Researcher: The target is a Cro/CI family transcriptional regulator from Acidithiobacillus: MDIRTYAIKHGGFPRIAEILGFNAEFLRQVAKGRRRVSAENAVRIELLTQGTVTRAELRPDIFHPRSPIQGDTSSQTPAAGRESA

The starting nanobody, numbered sequentially along its chain, is: QVQLQESGGGLVQAGGSLRLSCAASGRTDIIVNEGWFRQAPGKEREFVATINWNGTSTYYTDSVKGRFTISRDNAKNTVYLQMNSLKPDDTAVYYCAAIISIPRSVRDESDYDYWGQGTQVTVSS

Computed backbone of the complex, before any changes:
């Protein structure tokens, strides 16, 4: 789910920004593609939204939907832990 | 998944100070907010203060504003409640609690998913 849709569902950018620990205008700019969260904050937002807003959605330039670092498939024991997406 | 342990409670004279600590362990990376509630004998548990995961948002109940300060040290996974100018009415068991889901309100105990065992604070007149 993109961050704009998430914000609409959960009471708007001011409320979501406060919960996630960001400035509301910054998150609006992120949703518009004008600003980016750090890789660390992309991981944090994914965790704080219980996987609803993913790190790959926030930073597609860094994360793949099957990131070999954190985005294991339903199987947590791949034959090689260094698989690229 | 999250465990919370309070410390720092005790007996103090009115006008004195105490600092409570809440050490979090387990899945601390999913905690949205941590807060303090208190329950005096014969009363319902009430909200005291809350802080979000990176410390940019704090809220206090009106009766403690200007006297209590909530803070956090993320390197230690610990939230603090600095209690100054203590009054006999502050006497209660103080509970640390954590939210891991998107809350409706950070002041409502029903939004808090994990709870500590409590620490007694007694303020003598």
């Amino acid at each position: 789910m993109d961050i704009r849709t998430y914000a609409i569902k959960h009471g708007g950018f001011p409320r979501i920004a406060e919960i996630l620990g960001f400035n509301a205008e910054f998150l609006r700019q992120v949703a518009k593609g004008r600003r980016r969260v750090s890789a660390e904050n992309a991981v944090r937002i994914e965790l704080l939204t219980q996987g609803t807003v993913t790190r790959a959605e926030l930073r597609p330039d860094i994360f793949h939907p099957r990131s070999p670092i954190q985005g294991d498939t339903s199987s947590q024991t791949p034959a090689a832990g260094r698989e690229s997406a | 998944q999250v465990q919370l342990q309070e410390s720092g409670g005790g007996l103090v004279q009115a006008g004195g100070s105490l600092r409570l600590s809440c050490a979090a362990s387990g899945r601390t990376d999913i905690i949205v907010n941590e807060g303090w509630f208190r329950q005096a004998p014969g009363k319902e548990r009430e909200f005291v203060a809350t802080i979000n995961w990176n410390g940019t948002s704090t809220y206090y109940t009106d009766s403690v504003k200007g006297r209590f300060t909530i803070s956090r040290d993320n390197a230690k996974n610990t939230v603090y409640l600095q209690m100054n100018s203590l009054k006999p009415d502050d006497t209660a068991v103080y509970y640390c609690a954590a939210i891991i889901s998107i809350p409706r309100s950070v002041r409502d105990e029903s939004d808090y998913d994990y709870w500590g065992q409590g620490t007694q604070v007694t303020v003598s007149s």

Modeller: All structures and binding effects here are predictions from modelled interfaces, not measurements.

Researcher: The first step combines Ser57Gly in the binder's CDR2 with Pro103Val in CDR3. Ser57 hydrogen-bonds to and rests against the target's Glu18. Pro103 lies on the target's Ile19, and its backbone bonds to Arg15. Is binding lower or higher afterwards?

Modeller: Lower, by prediction, so the starting design stays the baseline. The variant has no reliable placement on the target. Glycine removes a hydroxyl and valine removes a ring that restrains the loop, so either could be responsible.

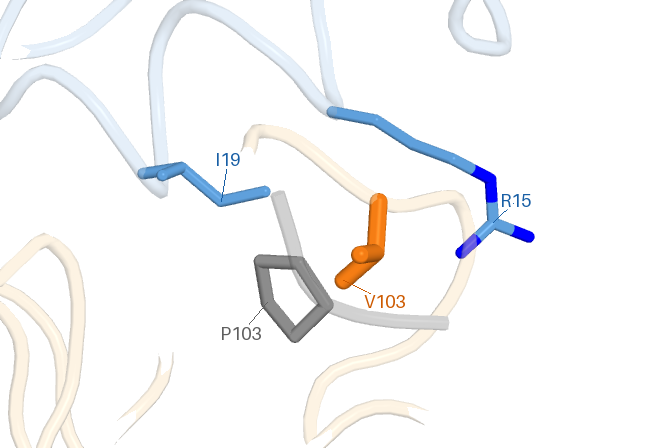
Pro103Val beside the target's Arg15 and Ile19, with the old side chain gray, the new one orange and target residues blue. Only one of the repeated predictions is pictured each time, with dashes for its possible hydrogen bonds; the text counts only contacts that most of the models share.

Researcher: In CDR1, Asp29 touches the target's Leu47 and makes a backbone hydrogen bond to Arg44. Is Asp29Glu an improvement or a regression?

Modeller: A predicted regression, and it is dropped. No dependable binding arrangement emerges. Glutamate keeps the charge, so its extra length may be a poor fit here.

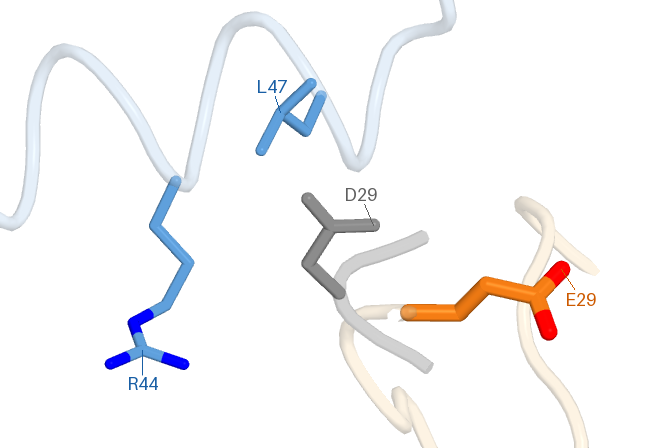
Asp29Glu with the target's Arg44 and Leu47.

Researcher: Val32, also in CDR1, only grazes the target's Ile19 and Leu48. Does Val32Ile weaken or strengthen binding?

Modeller: It strengthens predicted binding and becomes the baseline. Ile32 grazes the same two residues, so the contacts don't explain the gain. Its extra carbon may fill a little space beside these hydrophobic helix residues.

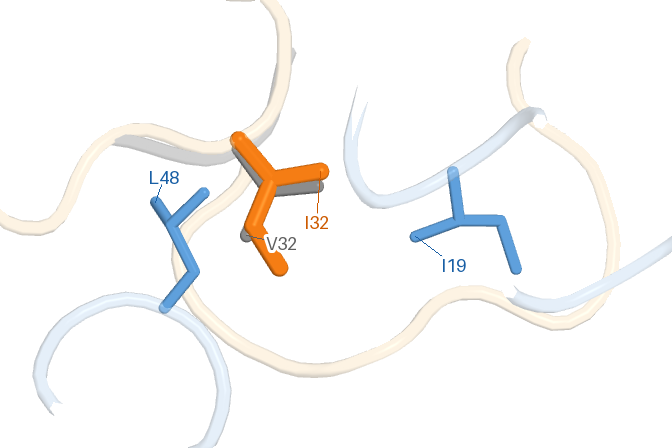
Val32Ile with the target's Ile19 and Leu48.

Researcher: Arg104 in CDR3 makes only slight contact with the target's Arg15. Does Arg104Leu tend to improve or spoil binding?

Modeller: It spoils it badly in the prediction, and Arg104 stays. The complex becomes too uncertain to read. So light a contact doesn't account for the loss, though arginine might support the loop's shape in a way leucine cannot.

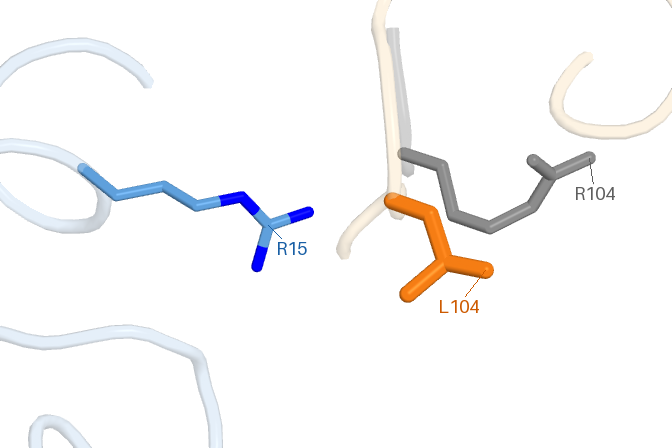
Arg104Leu with the target's Arg15.

Researcher: Next come Asp29Ile and Ile30Phe together. Both original residues touch the target's Leu47, and Asp29 has its backbone bond to Arg44. Is it true that this variant binds more poorly than the baseline?

Modeller: Yes, it is predicted to bind far more poorly, and neither substitution is kept. There is no trustworthy pose. Losing the negative charge near Arg44 could hurt, as could crowding Leu47 with a ring, but this step cannot separate them.

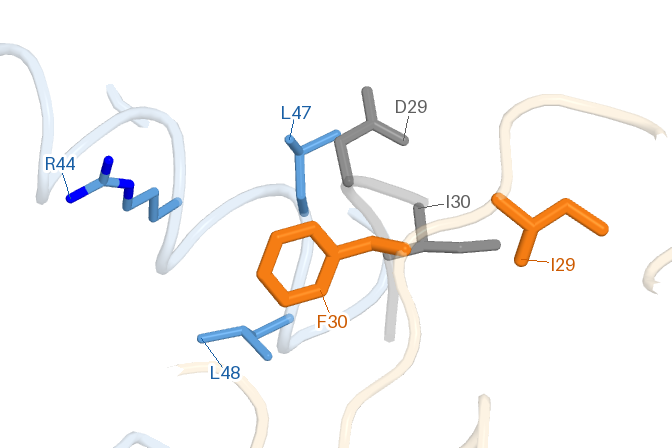
Ile30Phe and Asp29Ile with the target's Arg44, Leu47 and Leu48.

Researcher: Ser101 in CDR3 hydrogen-bonds to Gln50, in a loop of the target. Is binding lower or higher after Ser101Pro?

Modeller: Predicted binding is much lower, so the baseline holds. The binder finds no convincing position. Proline lacks a backbone NH and restricts the chain's angles, which may distort CDR3.

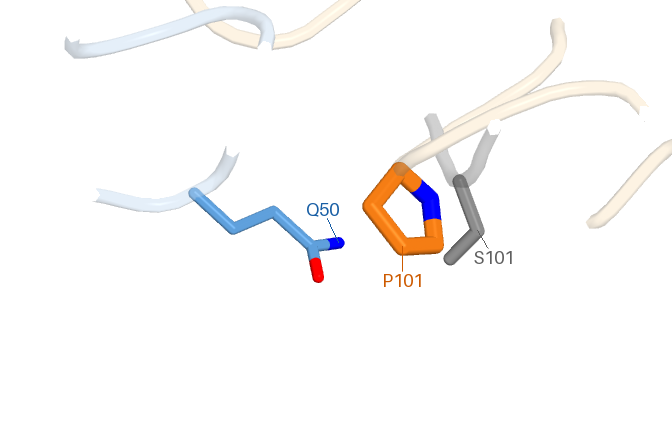
Ser101Pro laid onto the earlier design's pose, with the target's Gln50.

Researcher: Back at Asp29, next to the target's Arg44 and Leu47, is Asp29Thr an improvement or a regression?

Modeller: A large predicted regression, also discarded, with no clear docking arrangement. Taken with the glutamate result, it suggests that this position needs both aspartate's short reach and its charge, even though the bond to Arg44 comes from the backbone.

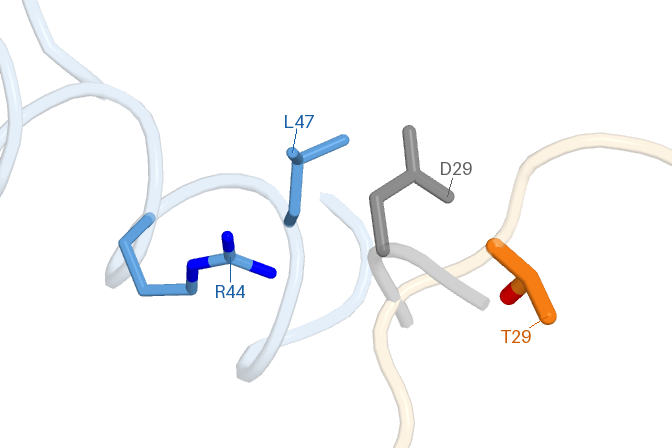
Asp29Thr laid onto the earlier design's pose, with the target's Arg44 and Leu47.

Researcher: Does Ser101Tyr, replacing the serine that bonds to the target's Gln50, weaken or strengthen binding?

Modeller: Neither; predicted binding is steady, and the baseline keeps serine. Tyr101 rests against Gln50 without the hydrogen bond. There seems to be room for a large side chain, and its packing may offset the lost bond.

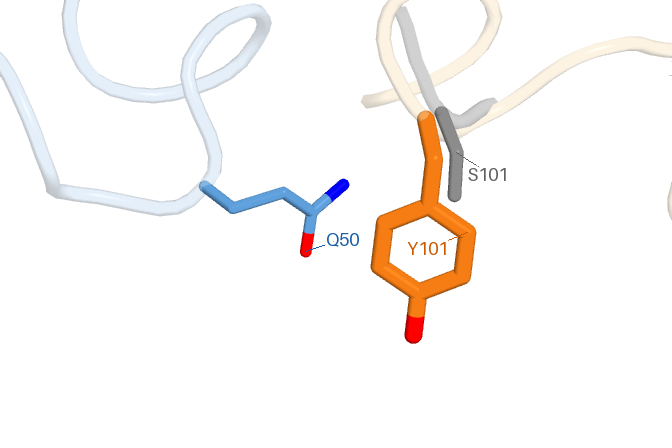
Ser101Tyr with the target's Gln50.

Researcher: Now Asp29Leu is paired with Ile102Leu. Asp29 contacts the target's Arg44 and Leu47, while Ile102 in CDR3 sits against Tyr6, His10 and Ile19. Does the pair tend to improve or spoil binding?

Modeller: It is predicted to spoil it severely and is set aside. The pose is unresolved. Given the other substitutions at 29, losing aspartate could be enough, so this says little about leucine at 102.

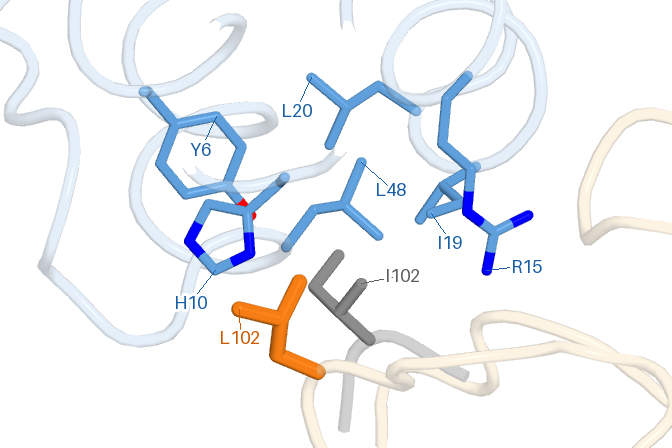
Ile102Leu with target residues including Tyr6, His10 and Ile19.

Researcher: In the baseline, Asn52 of CDR2 just brushes the target's Glu18 and Gly21. Does Asn52Lys bind more poorly?

Modeller: Yes, far more poorly by prediction, so asparagine remains. No credible complex comes out. Lysine might seem a natural partner for Glu18, but it is probably too long for this spot, where a helix gives way to a loop. In the starting design, Asn52 reaches Glu18's backbone with a hydrogen bond.

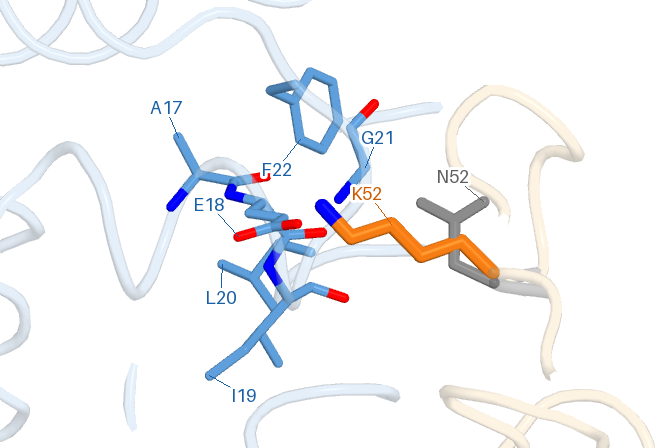
Asn52Lys laid onto the earlier design's pose, with the target's Ala17 through Phe22.

Researcher: Ile102 lies against the target's Tyr6, His10 and Ile19. Is binding lower or higher after Ile102Phe?

Modeller: Higher in the prediction, and this becomes the baseline. Phe102 keeps those three contacts and adds Arg15 and Ile16, although the binder's Asn54 stops packing against the target's Gly21. The broad ring probably fills the space among these helix residues better, with both aromatic and aliphatic neighbours to lean on.

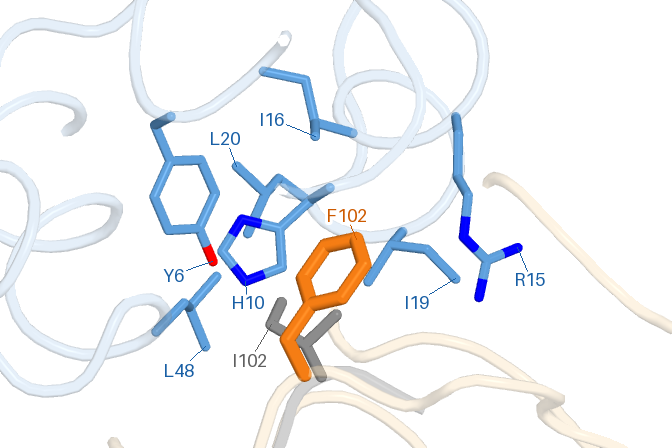
Ile102Phe with target residues including Tyr6, His10, Arg15, Ile16 and Ile19.

Researcher: With Phe102 now touching the target's Tyr6, His10, Arg15, Ile16 and Ile19, is Phe102Val an improvement or a regression?

Modeller: A large predicted regression, so phenylalanine stays. The binder's placement becomes uncertain. Valine is smaller even than the original isoleucine and likely leaves much of this patch uncovered.

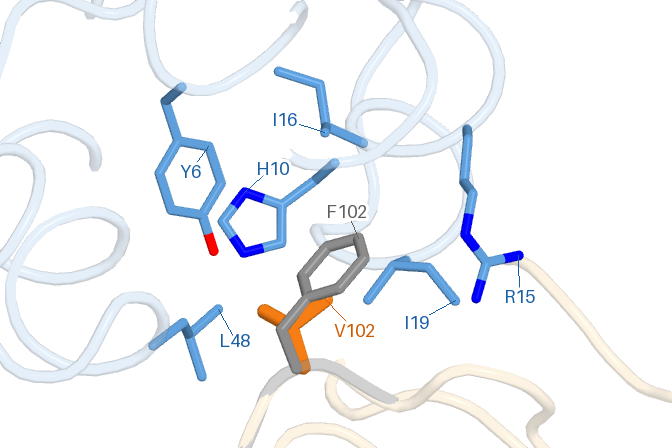
Phe102Val laid onto the earlier design's pose, with target residues including Tyr6, His10 and Ile19.

Researcher: Ser101 still hydrogen-bonds to the target's Gln50. Does Ser101Asp weaken or strengthen binding?

Modeller: It weakens predicted binding sharply and is not carried forward. Asp101 also hydrogen-bonds to Gln50, so the contacts don't explain the drop. One possibility is the cost of partly shielding a charged group from water.

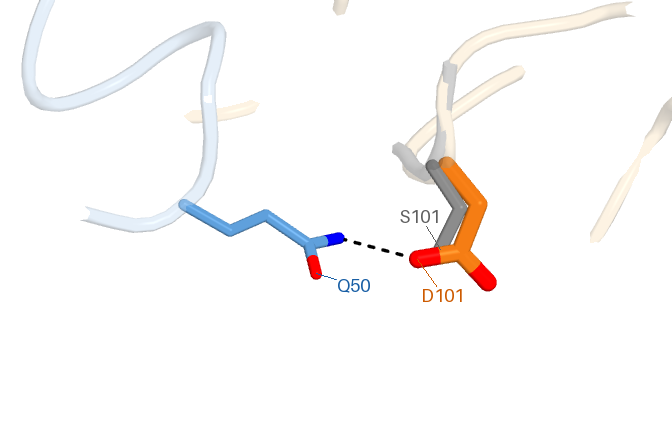
Ser101Asp with the target's Gln50.

Researcher: Pro103 rests on the target's Ile19 and bonds through its backbone to Arg15. Does Pro103Asn tend to improve or spoil binding?

Modeller: It spoils predicted binding heavily, and proline is retained. No pose can be trusted. Asparagine is more flexible and more polar, so it probably neither holds the backbone ready for Arg15 nor suits Ile19. The earlier variant containing Val103 fits a need for proline, though it also changed Ser57.

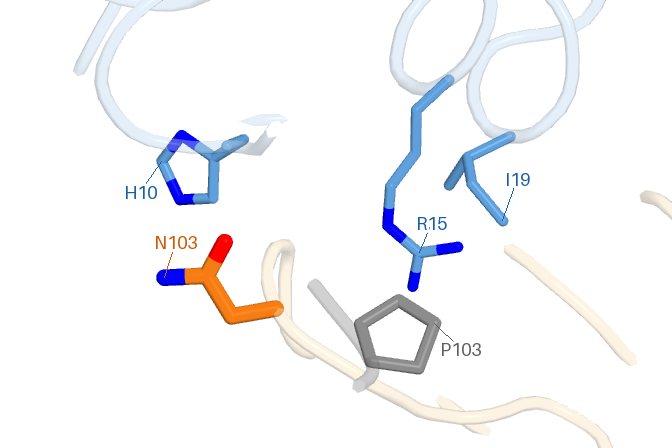
Pro103Asn laid onto the earlier design's pose, with the target's His10, Arg15 and Ile19.

Researcher: Ser101Asn again replaces the serine bonded to the target's Gln50. Is it true that it binds more poorly than the baseline?

Modeller: No, predicted binding is comparable, and the baseline is unchanged. Asn101 only skims Gln50, so the hydrogen bond looks dispensable. Asparagine is close to aspartate in size, which points to charge as aspartate's problem.

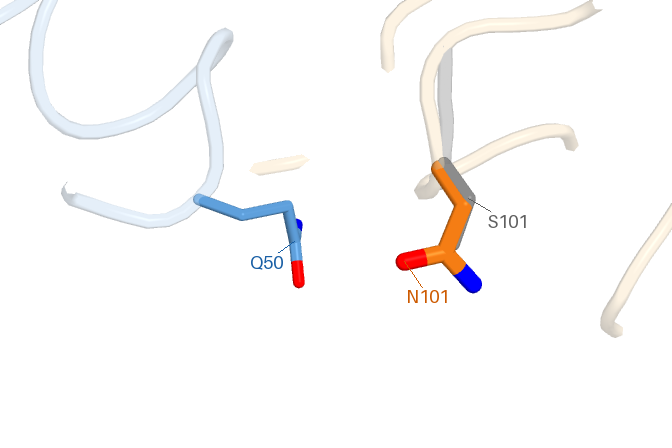
Ser101Asn with the target's Gln50.

Researcher: Thr56Ser in CDR2 comes with Ser105Asp in CDR3. Thr56 lightly touches the target's Gly21, and Ser105 lightly touches Arg15. Is binding lower or higher afterwards?

Modeller: Higher, as predicted, and both substitutions enter the baseline. The new residues make the same faint contacts, which leaves the gain unexplained. Asp105 may be attracted to the positive Arg15, but neither substitution appears alone, so neither can take the credit.

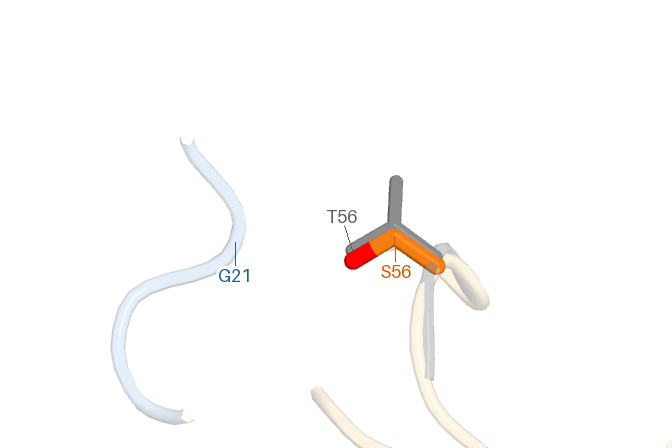
Thr56Ser with the target's Gly21.

Researcher: Which design is best overall?

Modeller: The one carrying Val32Ile, Thr56Ser, Ile102Phe and Ser105Asp. It has a confidently modelled interface and is predicted to bind far better than the start: QVQLQESGGGLVQAGGSLRLSCAASGRTDIIINEGWFRQAPGKEREFVATINWNGSSTYYTDSVKGRFTISRDNAKNTVYLQMNSLKPDDTAVYYCAAIISFPRDVRDESDYDYWGQGTQVTVSS

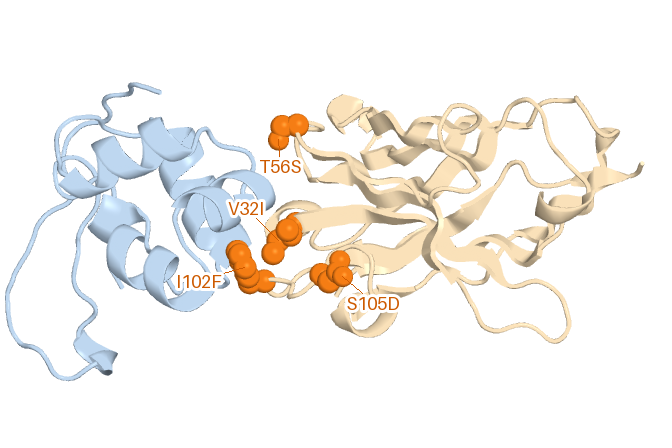
The final complex, with the target pale blue, the binder pale orange and side chains that differ from the start as orange spheres.

Researcher: What does this target want from a binder?

Modeller: The predictions favor a large aromatic residue at binder position 102, covering the target's Tyr6, His10, Arg15, Ile16 and Ile19. Beside it they favor Pro103 on Ile19, and Arg104. In the final model, the backbones of both hydrogen-bond to the target's Arg15.

In CDR1 they favor the short, acidic Asp29 by the target's Arg44 and Leu47, with hydrophobic Ile30 on Leu47 and Ile32 on Leu48. CDR2 supplies a network of hydrogen bonds: Asn52, Trp53 and Asn54 reach the backbone of the target's Glu18, Leu20 and Gly21 respectively, while Ser57 and Tyr59 also bond to Glu18. Trp53 additionally leans on Arg44 and Leu48. Of these CDR2 residues, only Asn52 is tested alone. Ser56 and Asp105 are favored as a pair, and position 101 accepts neutral serine, asparagine or tyrosine.

The predictions argue against replacing Asp29, putting lysine at 52, proline or aspartate at 101, a small side chain at 102, asparagine at 103 or leucine at 104. They also caution against treating a light contact as a sign that a residue is free to change.